# Editing a minibinder against phosphoglycerate mutase

The target is the 2,3-diphosphoglycerate-dependent phosphoglycerate mutase from Porphyromonadaceae.

Target sequence: MKVSLIRHTSVLLNGNEFCYGVTDVDVIPENFEREAQMAKREIIELSPDAVFTSPLQRAVRLASYCGYPQAQRDDRLKEMNFGDWEGKPWAEILTTEDIPNFFSYYINNPTPNGESLQDQLNRVQHFFEEKKRENYRHILLFCHGGVINCARTIVGQATIETAFASLPGFASHTLLEF

Starting binder: MTYEELLKRIKRFYRNFKDEFSDEDRETQERLIALDGDDSDVPEVYEALMGVASNLAKGYFGNEIESMR

In silico complex, binder last:
């Protein structure tokens, strides 16, 4: 099964400075059309059997712009739920938390009132196992950097430990084989 | 925040991420830990700590910082 994964466009909260996942941050209006056109150009020649989207508005807006306003929303495609960290500066989180192995600790341990990376990986894996049983040839997904790295981990292109180290760019197209 | 509270935060941050810092950022924190400061220094010292923490975050969570040409 071929899977095309599109990362949403740039958003009003700078993720290099602020933690956000499930917080429904909206797109940067000045950047949206340019970035969305980049994504649309990458996928214009595709003939997907089905189209799915994260229900978060930054992904839904891109799906609609690309010609898929009826893309099926699926909660398993949401970005990570960071719980109490949502909206806080990363610098504040890192300087306040007393966890010696911070980056590895949250692979298997949820954030306060949130989820772990393994929790996100599990729900993304469940989505792909279900869709593979439904005999799709090619599906198109509008989603998030964390979801794309989960997908890359599932197919063996990355490890869960590297999921925080890099993400695909805004409006990028990642093509995977499941 | 008092200078004593800020110093505790710097030491904890340094301890918890010791092997993750660049040489420059490690040296900056060692200088901050060694500084014999008081409450009047808090704004400048806090900004320096946040600068190092922001660099660490960008190196680890740098998914939003892709250099644009």
């Amino acid at each position: 099964m071929k899977v095309s994964l599109i990362r949403h466009t740039s958003v009003l909260l700078n993720g290099n400075e602020f933690c956000y996942g499930v917080t429904d941050v909206d797109v940067i209006p000045e950047n949206f059309e340019r970035e969305a056109q980049m994504a649309k150009r990458e996928i214009i020649e595709l003939s997907p059997d089905a189209v799915f989207t994260s229900p978060l508005q930054r992904a839904v807006r891109l799906a609609s712009y690309c010609g898929y306003p009826q893309a099926q929303r699926d909660d398993r495609l949401k970005e990570m739920n960071f719980g109490d960290w949502e909206g806080k500066p990363w610098a504040e989180i890192l300087t306040t938390e007393d966890i010696p192995n911070f980056f590895s600790y949250y692979i298997n341990n949820p954030t306060p009132n949130g989820e772990s990376l393994q929790d996100q990986l599990n729900r993304v894996q469940h989505f792909f196992e279900e869709k593979k049983r439904e005999n799709y040839r090619h599906i198109l997904l509008f989603c998030h950097g964390g979801v794309i790295n989960c997908a890359r981990t599932i197919v063996g292109q990355a490890t869960i430990e590297t999921a925080f180290a890099s993400l695909p760019g805004f409006a990028s197209h990642t093509l995977l084989e499941f | 925040m008092t200078y004593e509270e800020l110093l505790k935060r710097i030491k904890r941050f340094y301890r918890n991420f010791k092997d993750e810092f660049s040489d420059e950022d490690r040296e900056t924190q060692e200088r901050l830990i060694a500084l014999d400061g008081d409450d009047s220094d808090v704004p400048e010292v806090y900004e320096a700590l946040m600068g190092v923490a922001s660099n660490l975050a960008k190196g680890y969570f740098g998914n939003e910082i892709e250099s644009m040409r």

Every structure and outcome below is computed rather than measured, so treat each as a prediction model's plausible guess.

## 1. What do S54L and A57I do?

Both edits put larger hydrophobic side chains on binder helix 3, where Ser54 grazes the target's Ala91 and Ala57 rests against its Trp90.

Result: The design comes out far behind in the prediction, and the start remains the incumbent. The binder cannot be placed reliably, so its new contacts are unknown. Crowding near target Trp90 is plausible, but either edit could be responsible.

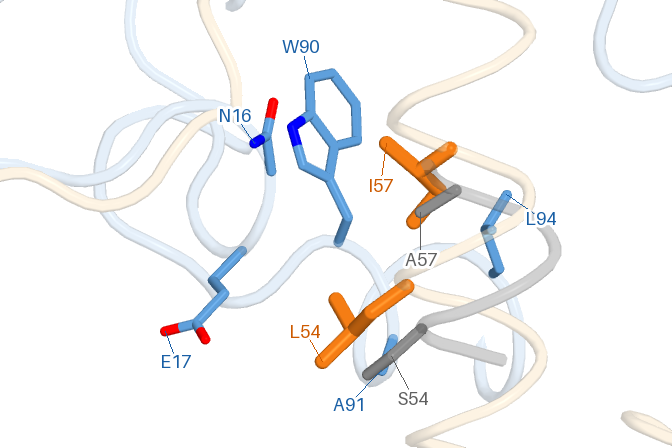
A57I and S54L laid onto the earlier pose, with old side chains gray, new ones orange and target residues, including Trp90 and Ala91, blue. Only one of the repeated predictions is pictured each time, with dashes for its possible hydrogen bonds; the discussion ignores those that don't recur across predictions.

## 2. How does R69Q affect the binder's tail?

Arg69, the binder's C-terminal residue, has no lasting contact with the target.

Result: The modelled interaction gets stronger, making this the incumbent. Gln69 hydrogen-bonds to target Trp90 and the backbone of Gly15 and Tyr20, and lies against Phe82. Its own backbone bonds to target Arg7 and Glu79. The pose shifts too, with binder Ile65 replacing Ala57 against target Trp90. A neutral amide, able to both donate and accept hydrogen bonds, probably suits this pocket better than a long cation near target Arg7.

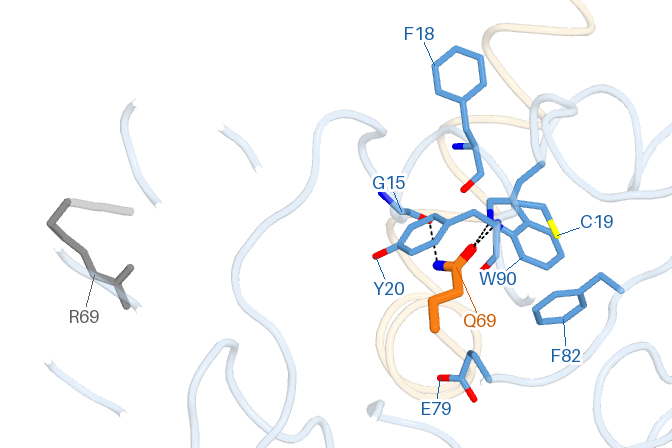
R69Q among target Gly15, Tyr20, Glu79, Phe82 and Trp90, with the old binder laid onto the new pose.

## 3. What happens with R15Y and M68R?

Binder Arg15, in helix 1, forms a salt bridge with target Asp98. Binder Met68, in helix 4, nestles among target Phe82, Phe103, Leu117 and Phe164.

Result: The predicted loss is large, and both edits are dropped. Neither new residue keeps a steady contact, the pose moves, and binder Ser67 loses its hydrogen bonds to target Gly146 and Phe164. Breaking a salt bridge and offering a charge to a hydrophobic patch could both be costly.

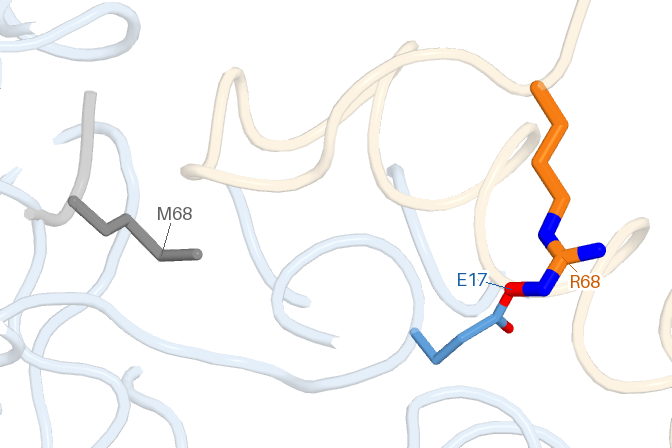
M68R and target Glu17, with the old binder laid onto the new pose.

## 4. Do Y60P and G62K make a difference?

Binder Tyr60 sits in the loop before helix 4, and Gly62 lies just inside that helix. In the incumbent, neither consistently touches the target.

Result: The pair is predicted to improve binding and is carried forward. Pro60 stays off the target and Lys62 only brushes target Asn16, while binder Arg12 and Lys58 lose contacts with target Thr95 and Asn16, respectively. The contacts do not explain the gain. Adding proline and removing glycine may stiffen the entry to helix 4.

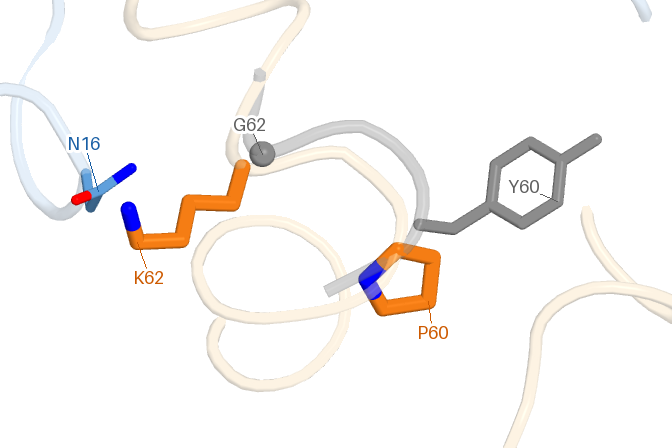
G62K and Y60P, shown with target Asn16.

## 5. What comes of reversing charges with R12E and E64R?

In helix 1, binder Arg12 hydrogen-bonds to the target's Thr96 backbone and touches its Asp98. In helix 4, binder Glu64 leans on target Phe103.

Result: This design comes out ahead in the prediction and becomes the incumbent. Arg64 keeps the packing, adds a hydrogen bond to the target's Phe103 backbone and reaches its Phe164. Glu12 loses the old hydrogen bond and sits near the like charge of target Asp98. Removing an acid from the aromatic patch may outweigh that repulsion, though neither edit is tested alone.

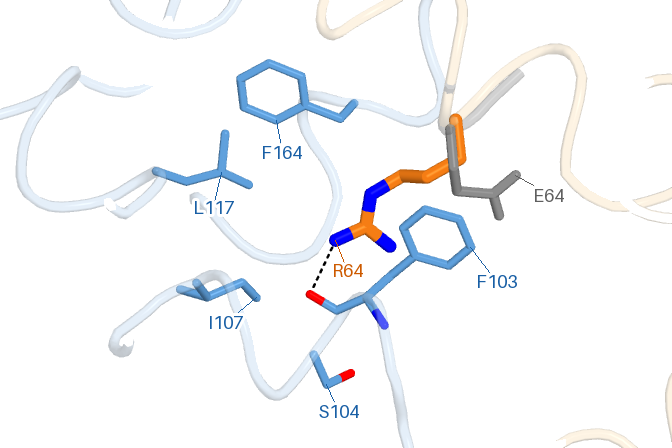
E64R beside target Phe103, Ile107 and Phe164.

## 6. Does N63H alter the fit?

Binder Asn63, in helix 4, skims target Phe164, Ala165 and Leu167.

Result: The prediction is essentially unchanged, so the incumbent stays. His63 touches the same residues just as lightly, and binder Phe61 picks up target Leu94. The ring probably buries too little surface to matter.

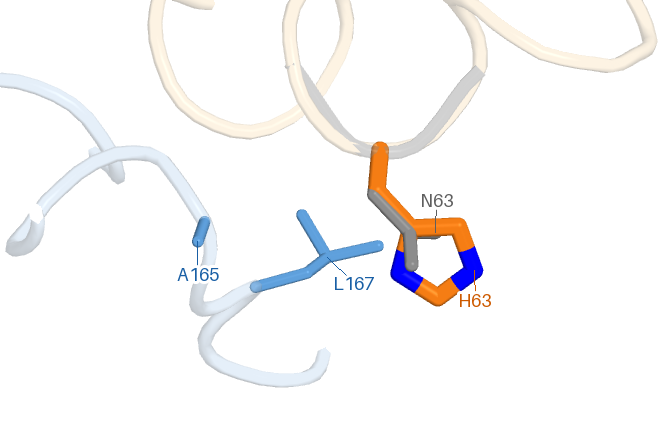
N63H near target Ala165 and Leu167.

## 7. How does R64M compare?

Binder Arg64 lies against target Phe103 and Phe164 and hydrogen-bonds to the former's backbone. Methionine is also long, but uncharged.

Result: The two are about level in the prediction, and Arg64 is retained. Met64 contacts only target Phe103, while binder Asn16 gains target Ile99. This suggests that neither arginine's charge nor its hydrogen bond is essential.

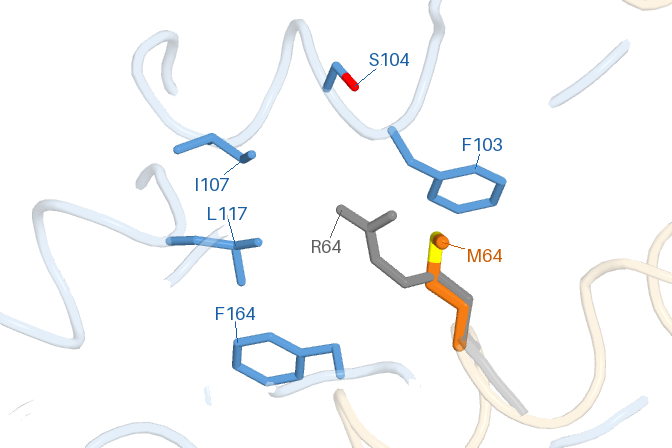
R64M with target Phe103, Ile107 and Phe164.

## 8. What about R64K with E66Q?

Binder Arg64, against target Phe103 and Phe164, becomes a different cation. Binder Glu66, which hydrogen-bonds to target Asn16 and touches Leu167 from helix 4, becomes an amide.

Result: Predicted binding holds about steady, and neither edit is kept. Lys64 retains only the packing against target Phe103, Gln66 preserves glutamate's contacts, and the binder's Ala57 backbone gains a bond to target Asn16. Position 66 apparently manages without a negative charge.

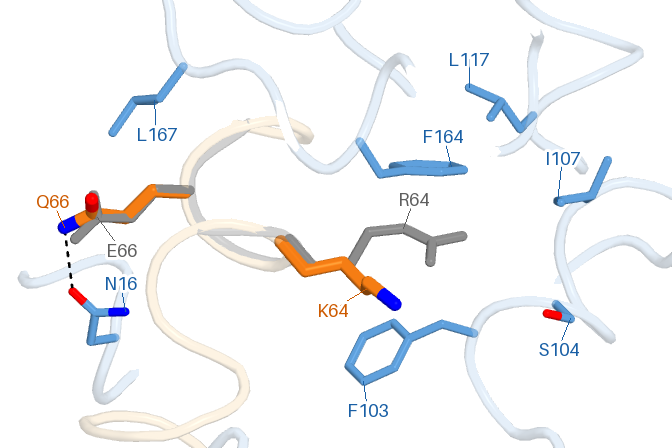
E66Q and R64K with target Asn16, Phe103, Phe164 and Leu167.

## 9. What do R9K and R15K do to helix 1?

Binder Arg9 lightly touches target Thr95 and Thr96, while binder Arg15 pairs with target Asp98.

Result: There is no clear predicted change, and the incumbent stands. Lys9 settles against target Thr95, and Lys15 maintains the salt bridge. Either cation seems an adequate partner for target Asp98.

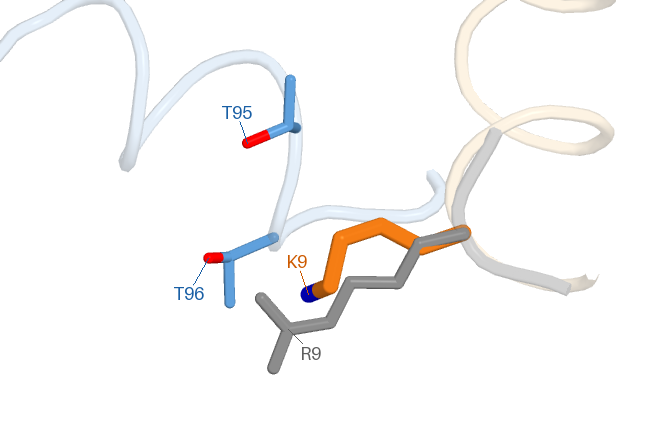
R9K beside target Thr95 and Thr96.

## 10. How do N63K and S67V fare?

Binder Asn63 makes only glancing contacts around target Ala165. Further along helix 4, Ser67 shares a backbone-to-backbone hydrogen bond with target Gly146 and also bonds to the target's Phe164 backbone.

Result: The modelled interaction gets weaker, so the edits are discarded. Val67 touches target Phe164 and Leu167 but makes neither hydrogen bond. Lys63 finds no stable partner, and binder Arg64 leaves target Phe164. Valine's branching and missing hydroxyl are a likely cause, although Lys63 may contribute.

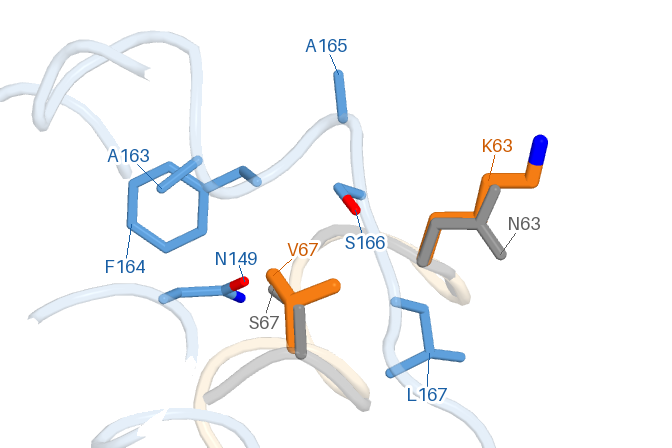
S67V and N63K with target Asn149, Phe164, Ala165 and Leu167.

## 11. What does S54Q change?

Binder Ser54, in helix 3, is just within reach of target Ala91.

Result: The prediction is roughly a tie, and serine stays. Gln54 extends to target Glu17, a contact that seems to add little. In this pose, at least, the position has room for a longer polar side chain.

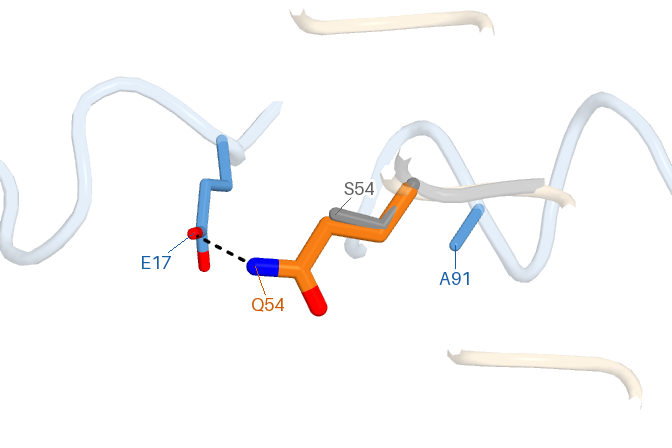
S54Q with target Glu17 and Ala91.

## 12. Does K62R matter?

Binder Lys62, early in helix 4, makes faint contact with target Asn16.

Result: Modelled binding stays much the same, and the edit is not adopted. Arg62 rests more fully against target Asn16, but exchanging one long cation for another probably changes little chemically.

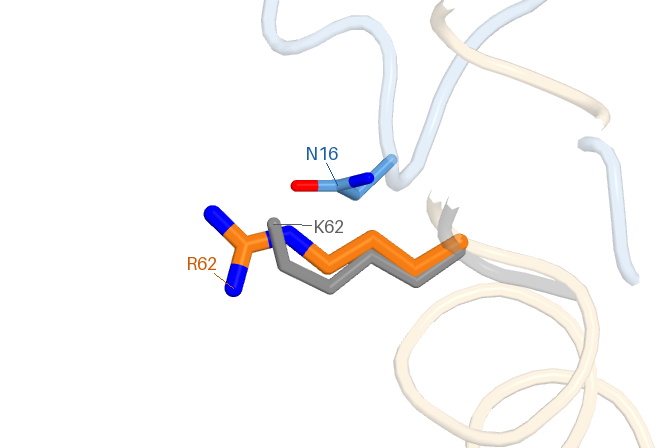
K62R next to target Asn16.

## 13. What follows from E66R and Q69V?

Binder Glu66 contacts target Asn16 and Leu167. Binder Gln69 hydrogen-bonds to target Gly15, Tyr20 and Trp90.

Result: The pair is predicted to impair binding severely and is dropped. Val69 still touches target Tyr20 and Phe82, and its backbone bonds to target Arg7, but the amide's hydrogen bonds vanish. Arg66 loses the bond to target Asn16 and brings positive charge near that same Arg7. Binder Arg64 and Met68 also lose target Phe164. Lost hydrogen bonds and repulsion may both contribute.

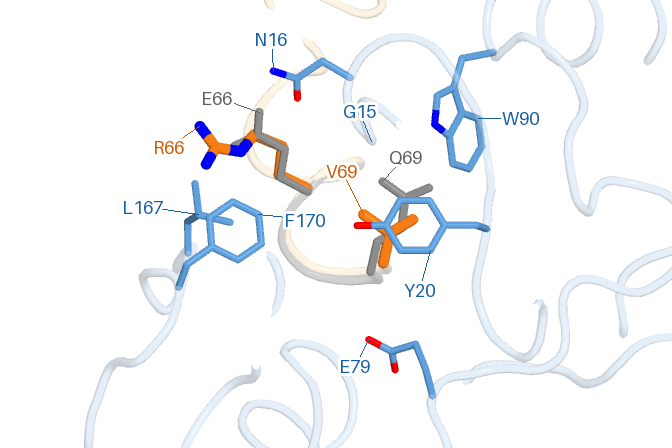
Q69V and E66R among target Gly15, Asn16, Tyr20, Trp90 and Leu167.

## 14. Where do N63M and E66S lead?

Binder Asn63 sits loosely by target Phe164, Ala165 and Leu167, while binder Glu66 bonds to target Asn16 and also meets Leu167.

Result: Neither a gain nor a loss is clearly predicted, leaving the incumbent in place. Met63 lies along target Ala165, Ser166 and Leu167, and Ser66 keeps the hydrogen bond to target Asn16. A small polar residue may suffice at 66, though the edits could offset each other.

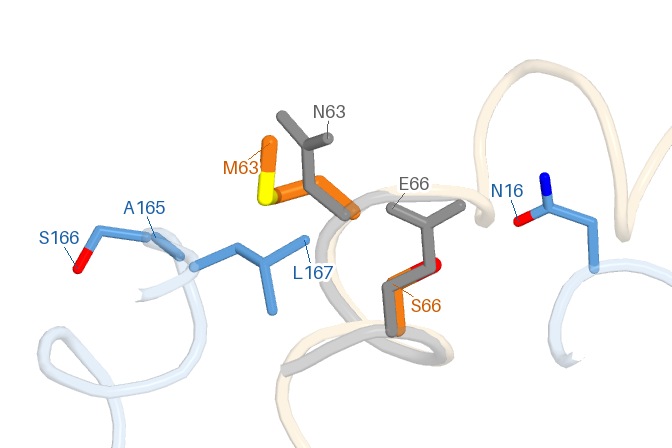
E66S and N63M with target Asn16, Ala165, Ser166 and Leu167.

## 15. What is the effect of E66D?

This edit shortens binder Glu66, the partner of target Asn16 and Leu167, while preserving its charge.

Result: The design runs about even in the prediction, and glutamate remains. Asp66 keeps the hydrogen bond to target Asn16 and the Leu167 contact, and its backbone bonds to target Arg7. Length seems unimportant here while those contacts survive.

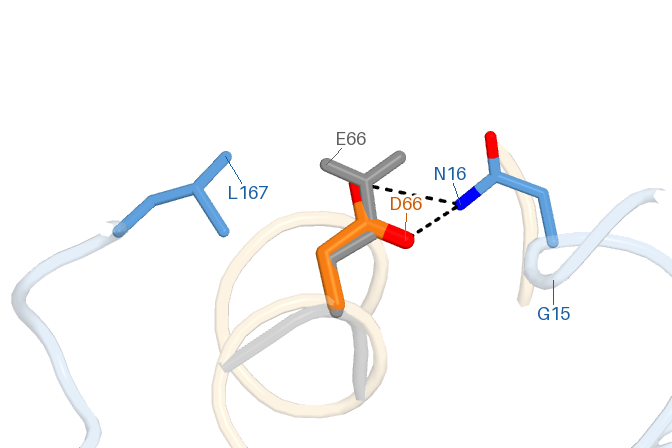
E66D beside target Gly15, Asn16 and Leu167.

## What does this target want from a binder?

The best overall is design 5, which carries R12E, Y60P, G62K, E64R and R69Q. It comes out far ahead of the start in the prediction, with a confidently modelled interface.

Final binder: MTYEELLKRIKEFYRNFKDEFSDEDRETQERLIALDGDDSDVPEVYEALMGVASNLAKGPFKNRIESMQ

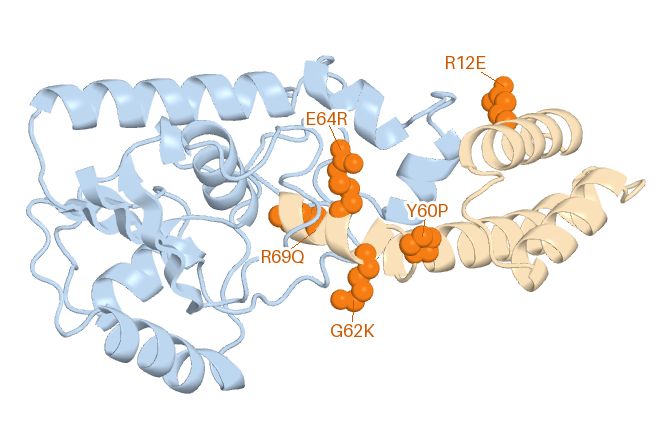
The final complex, with the target pale blue, the binder pale orange and side chains that differ from the start as orange spheres.

The predictions favor a binder anchored through helix 4 and its tail. The clearest preference is glutamine at 69, hydrogen-bonding to target Gly15, Tyr20 and Trp90. Paired edits also point to serine at 67 against the target backbone, and a hydrophobic methionine at 68 against target Phe103 and Phe164. Position 64 accepts arginine, lysine or methionine. Position 66 accepts glutamate, aspartate, glutamine or serine, all of which bond to target Asn16.

On helix 1, the predictions favor arginine or lysine at 15, opposite target Asp98. Binder Phe13, Phe17, Leu49, Met50 and Ala53 cover the target helix around Ala91, Leu94 and Thr95, while binder Phe61 and Ile65 meet target Phe103. These hydrophobic positions are never edited, so their value is inferred from contacts alone. Proline at 60 and lysine at 62 are favored together, perhaps for rigidity.

The changes to avoid all come from paired edits, so each is only a suspect: bulky hydrophobic residues at 54 and 57 together, tyrosine at 15, arginine at 66 or 68, and valine in place of the hydrogen-bonding side chains at 67 or 69.